Mutational analysis of a nanobody designed against a PilZ domain-containing protein

The target is a PilZ domain-containing protein from Polyangiaceae, possibly one domain of it: MRDHRKHPRKQIELSIAFRIGDGPRVDAICRDLSLGGMFIETSSPAPFGATVEVLLSLQGLKQVAVIPSVVRWTTPEGMGVQFGMMGARETYALTQLLGSL

The starting nanobody, numbered sequentially rather than by an antibody scheme, is: QVQLVESGGGLVQAGGSLRLSCAASGYTFRIASMGWYRQAPGKERELVAGINSYDGSTYYADSVKGRFTISRDNAKNTVYLQMNSLKPEDTAVYYCAALLRGGSDFDYWGQGTQVTVSS

Folding the sequences together gives this model.
């Protein structure tokens, strides 16, 4: 059996948004957050395996962070997404948020 | 917490088929999705197929669509990957992975099973 180390998750209640492609912004609540992803509580989850953009306001950034992500699981209550590549400023800002929790 | 055991790899000629199996044990009710990843030498590990636990929805990488089929036997806690029309480019170590509820950060991985497709 091979272990794969993952980022610790923190339970939070954070207002966020997401969008699919060029579609409209959908407001939602993040319930779990890590450097590697989040669980998004929404009645309108994107399809399993879909690419979404997570829109996240982070302290220290002038603009909303846009984080490309992939839906890795869904339920009627929402979706778990894995973050793709983030810039260094976004990574640092997210690290600071997680450290403050 | 969760253990994953792959089987079914081997050597096969191009155009042939293989069926991989991944038996899950432990706290399997916590699994939110399962998938098959592959890693060729010198390449990054890539997701080739996945299956969502709640509703059985499936995902396939473009490179395998129409050739590979993921399925699950819930009574056996086993996920399968049927690989048809195999190409030399499919040569890789194939890993079963499980993602637990609560997000995408916690995956359990099997030891891997080698698939070698000869031309």
């Amino acid at each position: 059996m091979r272990d794969h180390r993952k980022h610790p998750r923190k339970q939070i209640e954070l207002s966020i948004a997401f969008r699919i492609g060029d579609g409209p912004r959908v407001d939602a609540i993040c319930r779990d957050l890590s450097l590697g992803g989040m669980f998004i509580e929404t009645s309108s989850p994107a399809p399993f395996g879909a690419t979404v953009e997570v829109l996240l306001s982070l302290q220290g950034l002038k603009q909303v962070a846009v984080i490309p992500s992939v839906v890795r699981w869904t339920t009627p209550e929402g979706m778990g997404v894995q973050f793709g590549m983030m810039g260094a400023r976004e990574t640092y800002a997210l690290t600071q948020l997680l450290g403050s929790l | 917490q969760v253990q994953l055991v792959e089987s079914g790899g081997g050597l096969v000629q191009a155009g042939g088929s293989l069926r991989l199996s991944c038996a899950a044990s432990g706290y399997t009710f916590r699994i939110a999705s399962m998938g098959w990843y592959r890693q060729a030498p010198g390449k990054e590990r890539e997701l080739v197929a996945g299956i969502n636990s709640y509703d059985g929805s499936t995902y396939y990488a473009d490179s395998v669509k129409g050739r590979f089929t993921i399925s699950r036997d819930n009574a056996k806690n086993t996920v399968y990957l049927q690989m048809n029309s195999l190409k030399p480019e499919d040569t890789a170590v194939y890993y079963c992975a499980a993602l637990l509820r609560g997000g995408s950060d916690f995956d359990y991985w099997g030891q891997g099973t080698q698939v070698t497709v000869s031309s």

Every structure and binding effect described here is a computational prediction, not a measurement.

1. For the S33L and F106W variant, predicted affinity relative to the starting design falls sharply, and no reliable pose emerges. S33 in CDR1 rests against target F48 and hydrogen-bonds to the backbone of target R72, while F106 in CDR3 has no stable contact. Leucine cannot make that bond and may crowd the site, although the mutations are not separated. The starting design remains the parent.

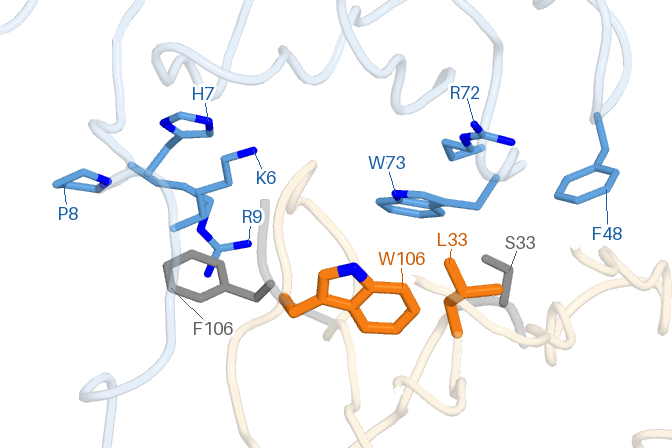
S33L and F106W are shown with target R9, F48, R72 and W73, with old side chains gray, new ones orange and target residues blue. Here and below, any dashes link polar atoms that lie close in one sampled model; the text goes by what most predictions agree on, which may be fewer bonds.

2. Predicted affinity for the M34V and R101Y variant goes up. Position 34 makes no lasting contact before or after. In CDR3, R101 only grazes target W73, whereas tyrosine lies against both W73 and T75. An aromatic ring plausibly suits this surface better than a flexible, charged chain, though V34 may also contribute. Both mutations enter the parent.

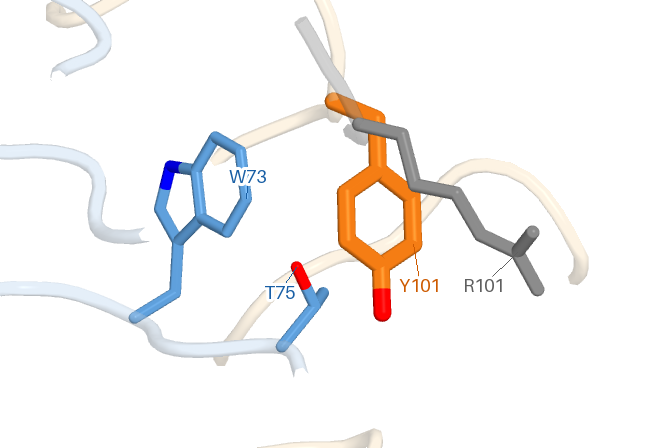
R101Y is shown with target W73 and T75.

3. The computed effect of A32G is detrimental. A32 in CDR1 sits against target W73, which glycine hardly reaches. Binder L100 gains a backbone hydrogen bond to W73, but binder S57 loses target F48. The alanine methyl group probably supplies useful nonpolar contact with the indole ring, and it is retained.

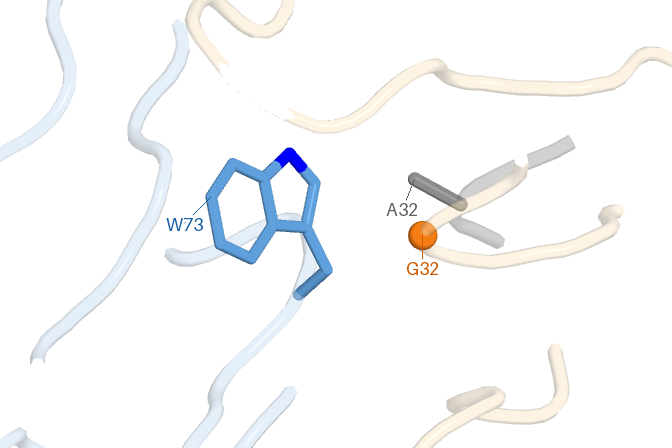
A32G is shown with target W73.

4. The modelled affinity of the I51P variant comes out far behind the parent's, with no dependable pose. I51 in CDR2 only brushes target F48, so lost contact explains little. Proline restricts the backbone and removes its amide hydrogen, which may distort the strand leading to binder N52, a hydrogen-bonding partner of target T74.

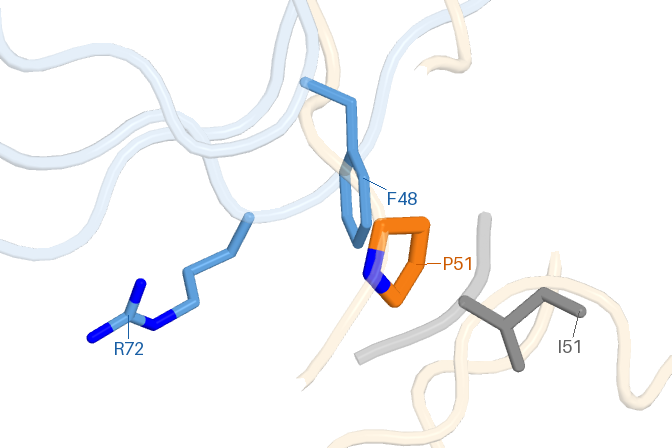
I51P is overlaid on the parent's pose, with target F48 and R72.

5. With S57F and T58N in CDR2, expected affinity falls relative to the parent. Phenylalanine meets target F48 just as serine does, and N58 loses the marginal contact that threonine has with that ring. An aromatic partner for F48 brings no evident benefit in this pairing, and the contacts do not establish which mutation is costly.

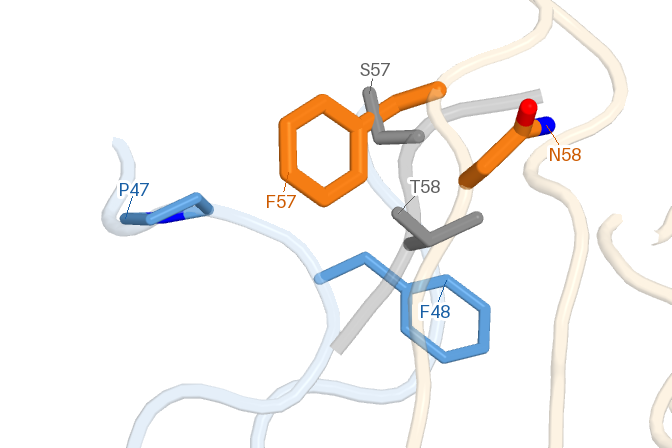
S57F and T58N are shown with target P47 and F48.

6. Predicted affinity for the L99D and Y101L variant goes down. In CDR3, D99 keeps leucine's contacts with target R72 and W73, but forms no salt bridge with the arginine. L101 keeps W73 and loses target T75. Elsewhere, binder N52 trades contact with W73 for closer contact with T74, and binder S57 and D105 lose target F48 and G36, respectively. A carboxylate beside the indole, the missing tyrosine ring, or both could be responsible.

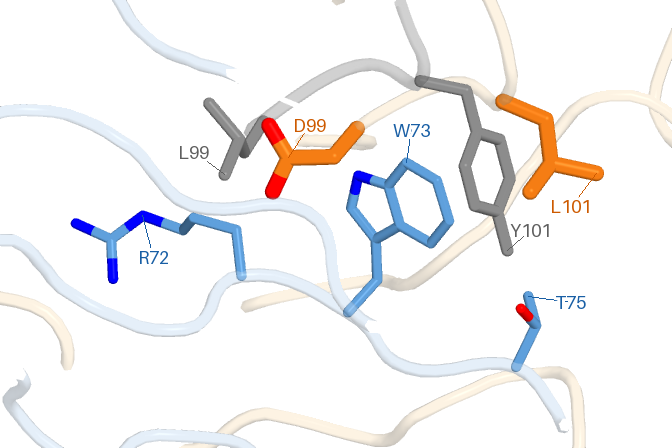
L99D and Y101L are shown with target R72, W73 and T75.

7. The predicted effect of G50S with I51T is strongly detrimental, and the binder cannot be placed with confidence. Both original CDR2 residues lie at the fringe of target F48. Serine adds bulk where there may be little room, and threonine makes a hydrophobic position polar. As with I51P, a disturbed CDR2 strand is a possible cause.

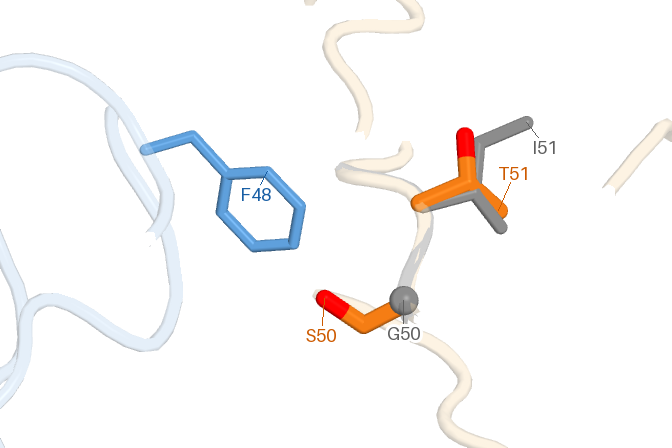
G50S and I51T are overlaid on the parent's pose, with target F48.

8. Set against the parent, the S33E variant comes out far behind in computed affinity and has no credible pose. Glutamate might seem a match for target R72, but serine bonds to that residue's backbone, not its charged group. Taken with the S33L variant, this single mutation suggests that the space beside target F48 favors a small hydroxyl over a longer chain, whether charged or nonpolar.

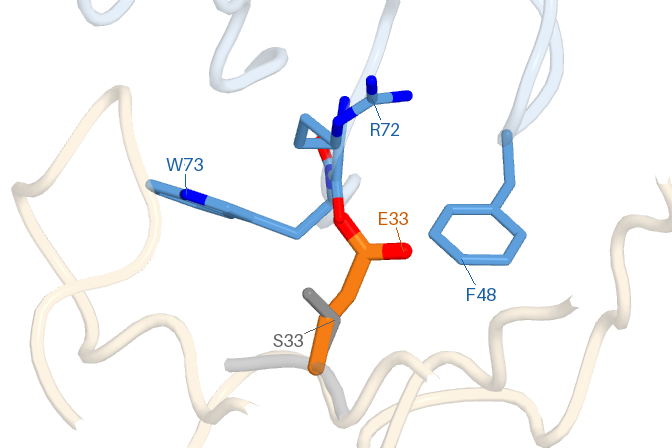
S33E is overlaid on the parent's pose, with target F48, R72 and W73.

9. For the S53M and D105E variant, predicted affinity relative to the parent rises. Position 53 in CDR2 has no persistent contact as either residue. In CDR3, D105 lies against target G36, whereas E105 reaches target Q82. The extra methylene may give the same charge a better placement, but an indirect contribution from M53 is not excluded. Both are carried forward.

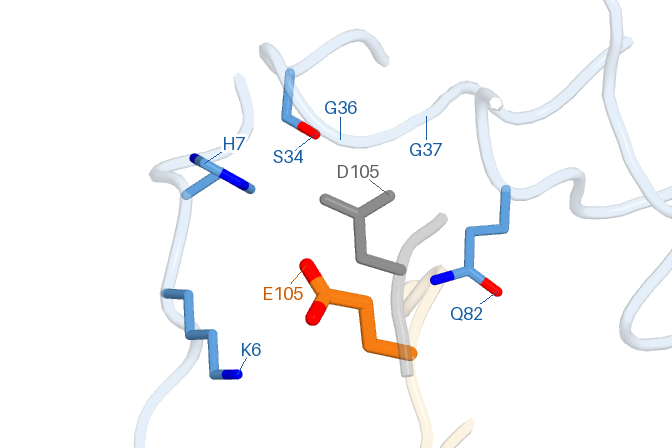
D105E is shown with target S34, G36, G37 and Q82.

10. Predicted affinity for the F29S variant goes up. Neither residue at this CDR1 position engages the target steadily, so the contacts do not explain the gain. Removing the ring may alter how the loop settles. S29 joins the parent.

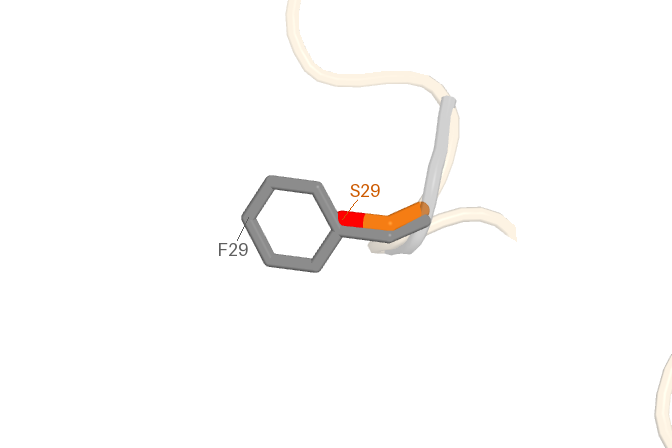
F29S is shown with no target residue close enough to be drawn.

11. The modelled effect of Y59G with S104I is severely detrimental. Y59 in CDR2 covers target F48 and G49, while glycine scarcely meets F48. S104 in CDR3 hydrogen-bonds to target R9 and the G36 backbone and touches G37; isoleucine contacts both glycines but forfeits the bonds. Binder E105 exchanges target Q82 for a hydrogen bond to the K6 backbone, and binder S33 loses its hold on F48. Either mutation could therefore weaken its own side of the interface.

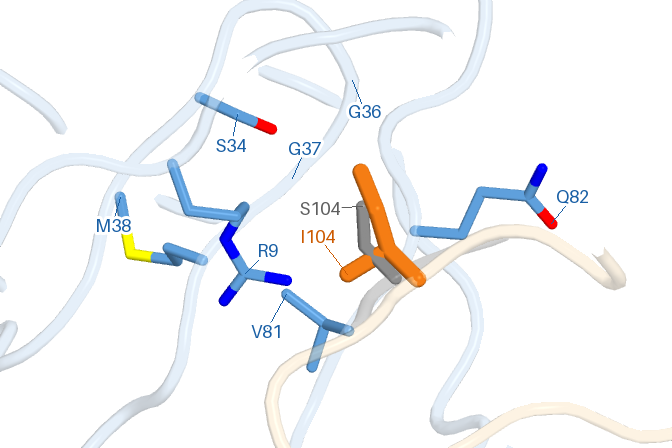
S104I is shown with target R9, G36, G37 and Q82.

12. The expected affinity of the R30S variant comes out about even with the parent's. Neither side chain at this CDR1 position makes sustained contact, which fits the apparent indifference to size and charge. The parent keeps R30.

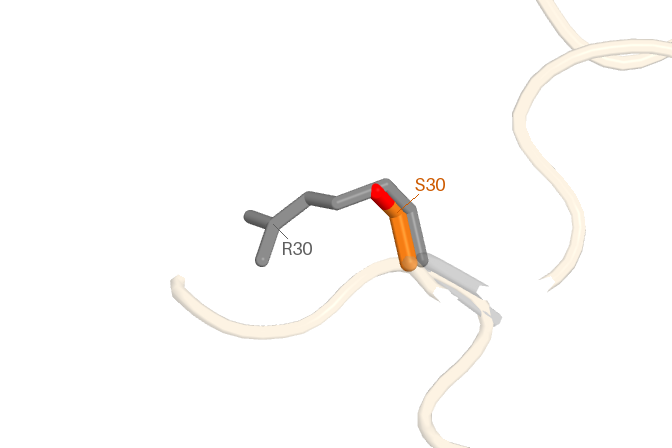
R30S is shown with no target residue near enough to appear.

13. With N52W and G102L, predicted affinity falls steeply, and no pose is trustworthy. N52 in CDR2 contacts target F48 and W73 and hydrogen-bonds to both the side chain and backbone of target T74. G102 in CDR3 bonds to target R9 through its own backbone. Tryptophan is unlikely to reproduce the compact amide's bonding, and leucine may obstruct the loop's approach, but their shares are unresolved.

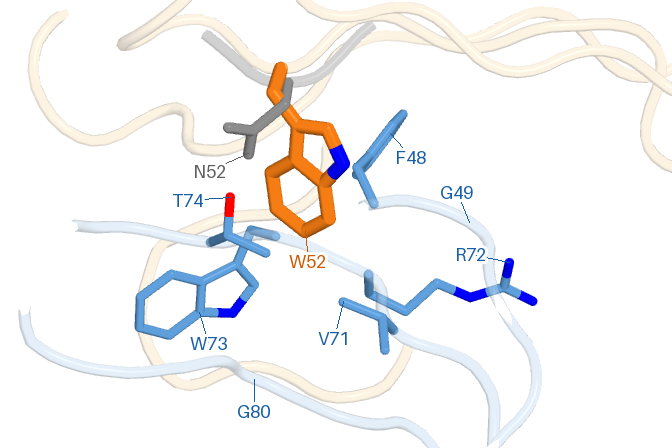
N52W is overlaid on the parent's pose, with target F48, R72, W73 and T74.

14. Predicted affinity for the Y59A variant stays about the same, and the parent is unchanged. Alanine retains target F48 while giving up G49, so the tyrosine ring appears dispensable. This points toward S104I as the costlier mutation in trial 11, although glycine at position 59 could do harm that alanine does not.

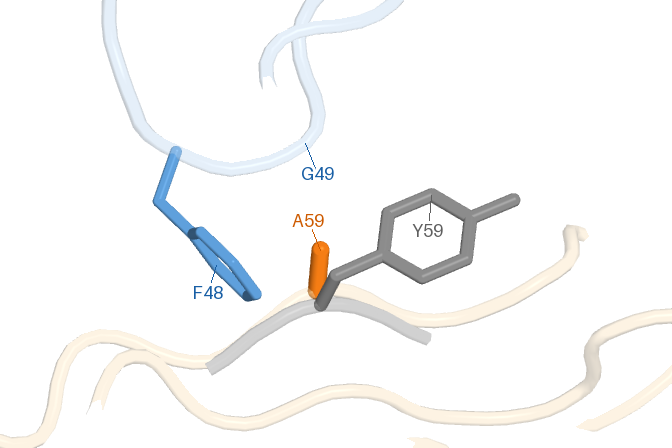
Y59A is shown with target F48 and G49.

15. The computed effect of Y54D with Y108S is heavily detrimental, leaving the binding mode uncertain. Y54 in CDR2 lies across target T75 and P76, whereas Y108 in CDR3 only skims target H4. A short carboxylate is a poor substitute for a ring against proline, making Y54D the likelier cause, though Y108 may help support its loop.

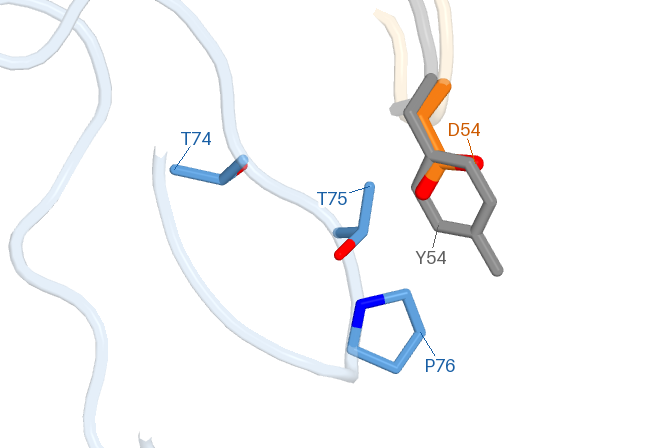
Y54D is shown with target T74, T75 and P76.

16. The predicted affinity of the Y101G and G102R variant comes out far behind the parent's. G101 nearly loses target W73, which the tyrosine contacts in this parent. In place of glycine's backbone bond to target R9, R102 meets target R31, F39 and W73 and forms a salt bridge with target D32, but lies close to the positive charge of R31. Binder G103 loses its backbone bond to W73, while binder S104 and E105 lose target G37 and Q82, respectively. The salt bridge apparently cannot offset the lost ring and wider disruption of CDR3.

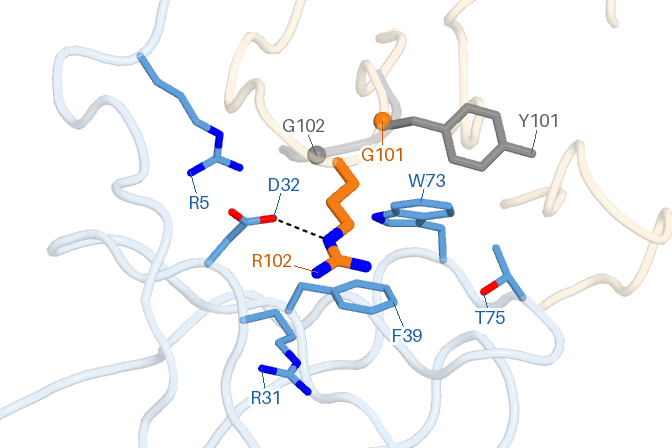
Y101G and G102R are shown with target R31, D32, F39 and W73.

The best design comes from trial 10 and carries F29S, M34V, S53M, R101Y and D105E. Its interface is modelled with confidence, and its predicted affinity is far above that of the starting design.

Its sequence is: QVQLVESGGGLVQAGGSLRLSCAASGYTSRIASVGWYRQAPGKERELVAGINMYDGSTYYADSVKGRFTISRDNAKNTVYLQMNSLKPEDTAVYYCAALLYGGSEFDYWGQGTQVTVSS

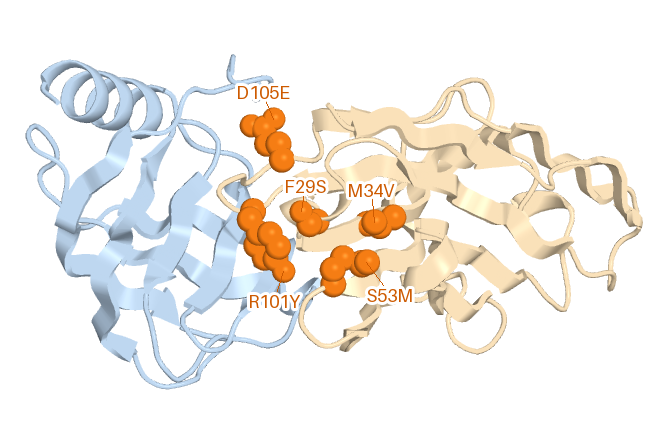
The final complex is shown with the target pale blue, the binder pale orange and the side chains that differ from the start as orange spheres.

The predictions favor a binder that surrounds target W73 with nonpolar surface: a methyl group at binder position 32, leucine at 99 and an aromatic ring at 101, with another ring at 54 against target T75 and P76. Beside target F48, they favor compact hydrogen-bonding residues, namely S33 for the R72 backbone and N52 for T74. In CDR3, they favor G102 and G103 for backbone bonds to target R9 and W73, a hydroxyl at 104 for R9 and G36, and glutamate at 105 for Q82. Binder positions 30 and 59 tolerate serine and alanine, respectively, and serine is preferred at 29. The changes to avoid are added bulk at 33, 52 or 102, removal of the side chains covering W73, acidic replacements at 54 or 99, and disturbance of G50 and I51, although many of these preferences rest on paired mutations.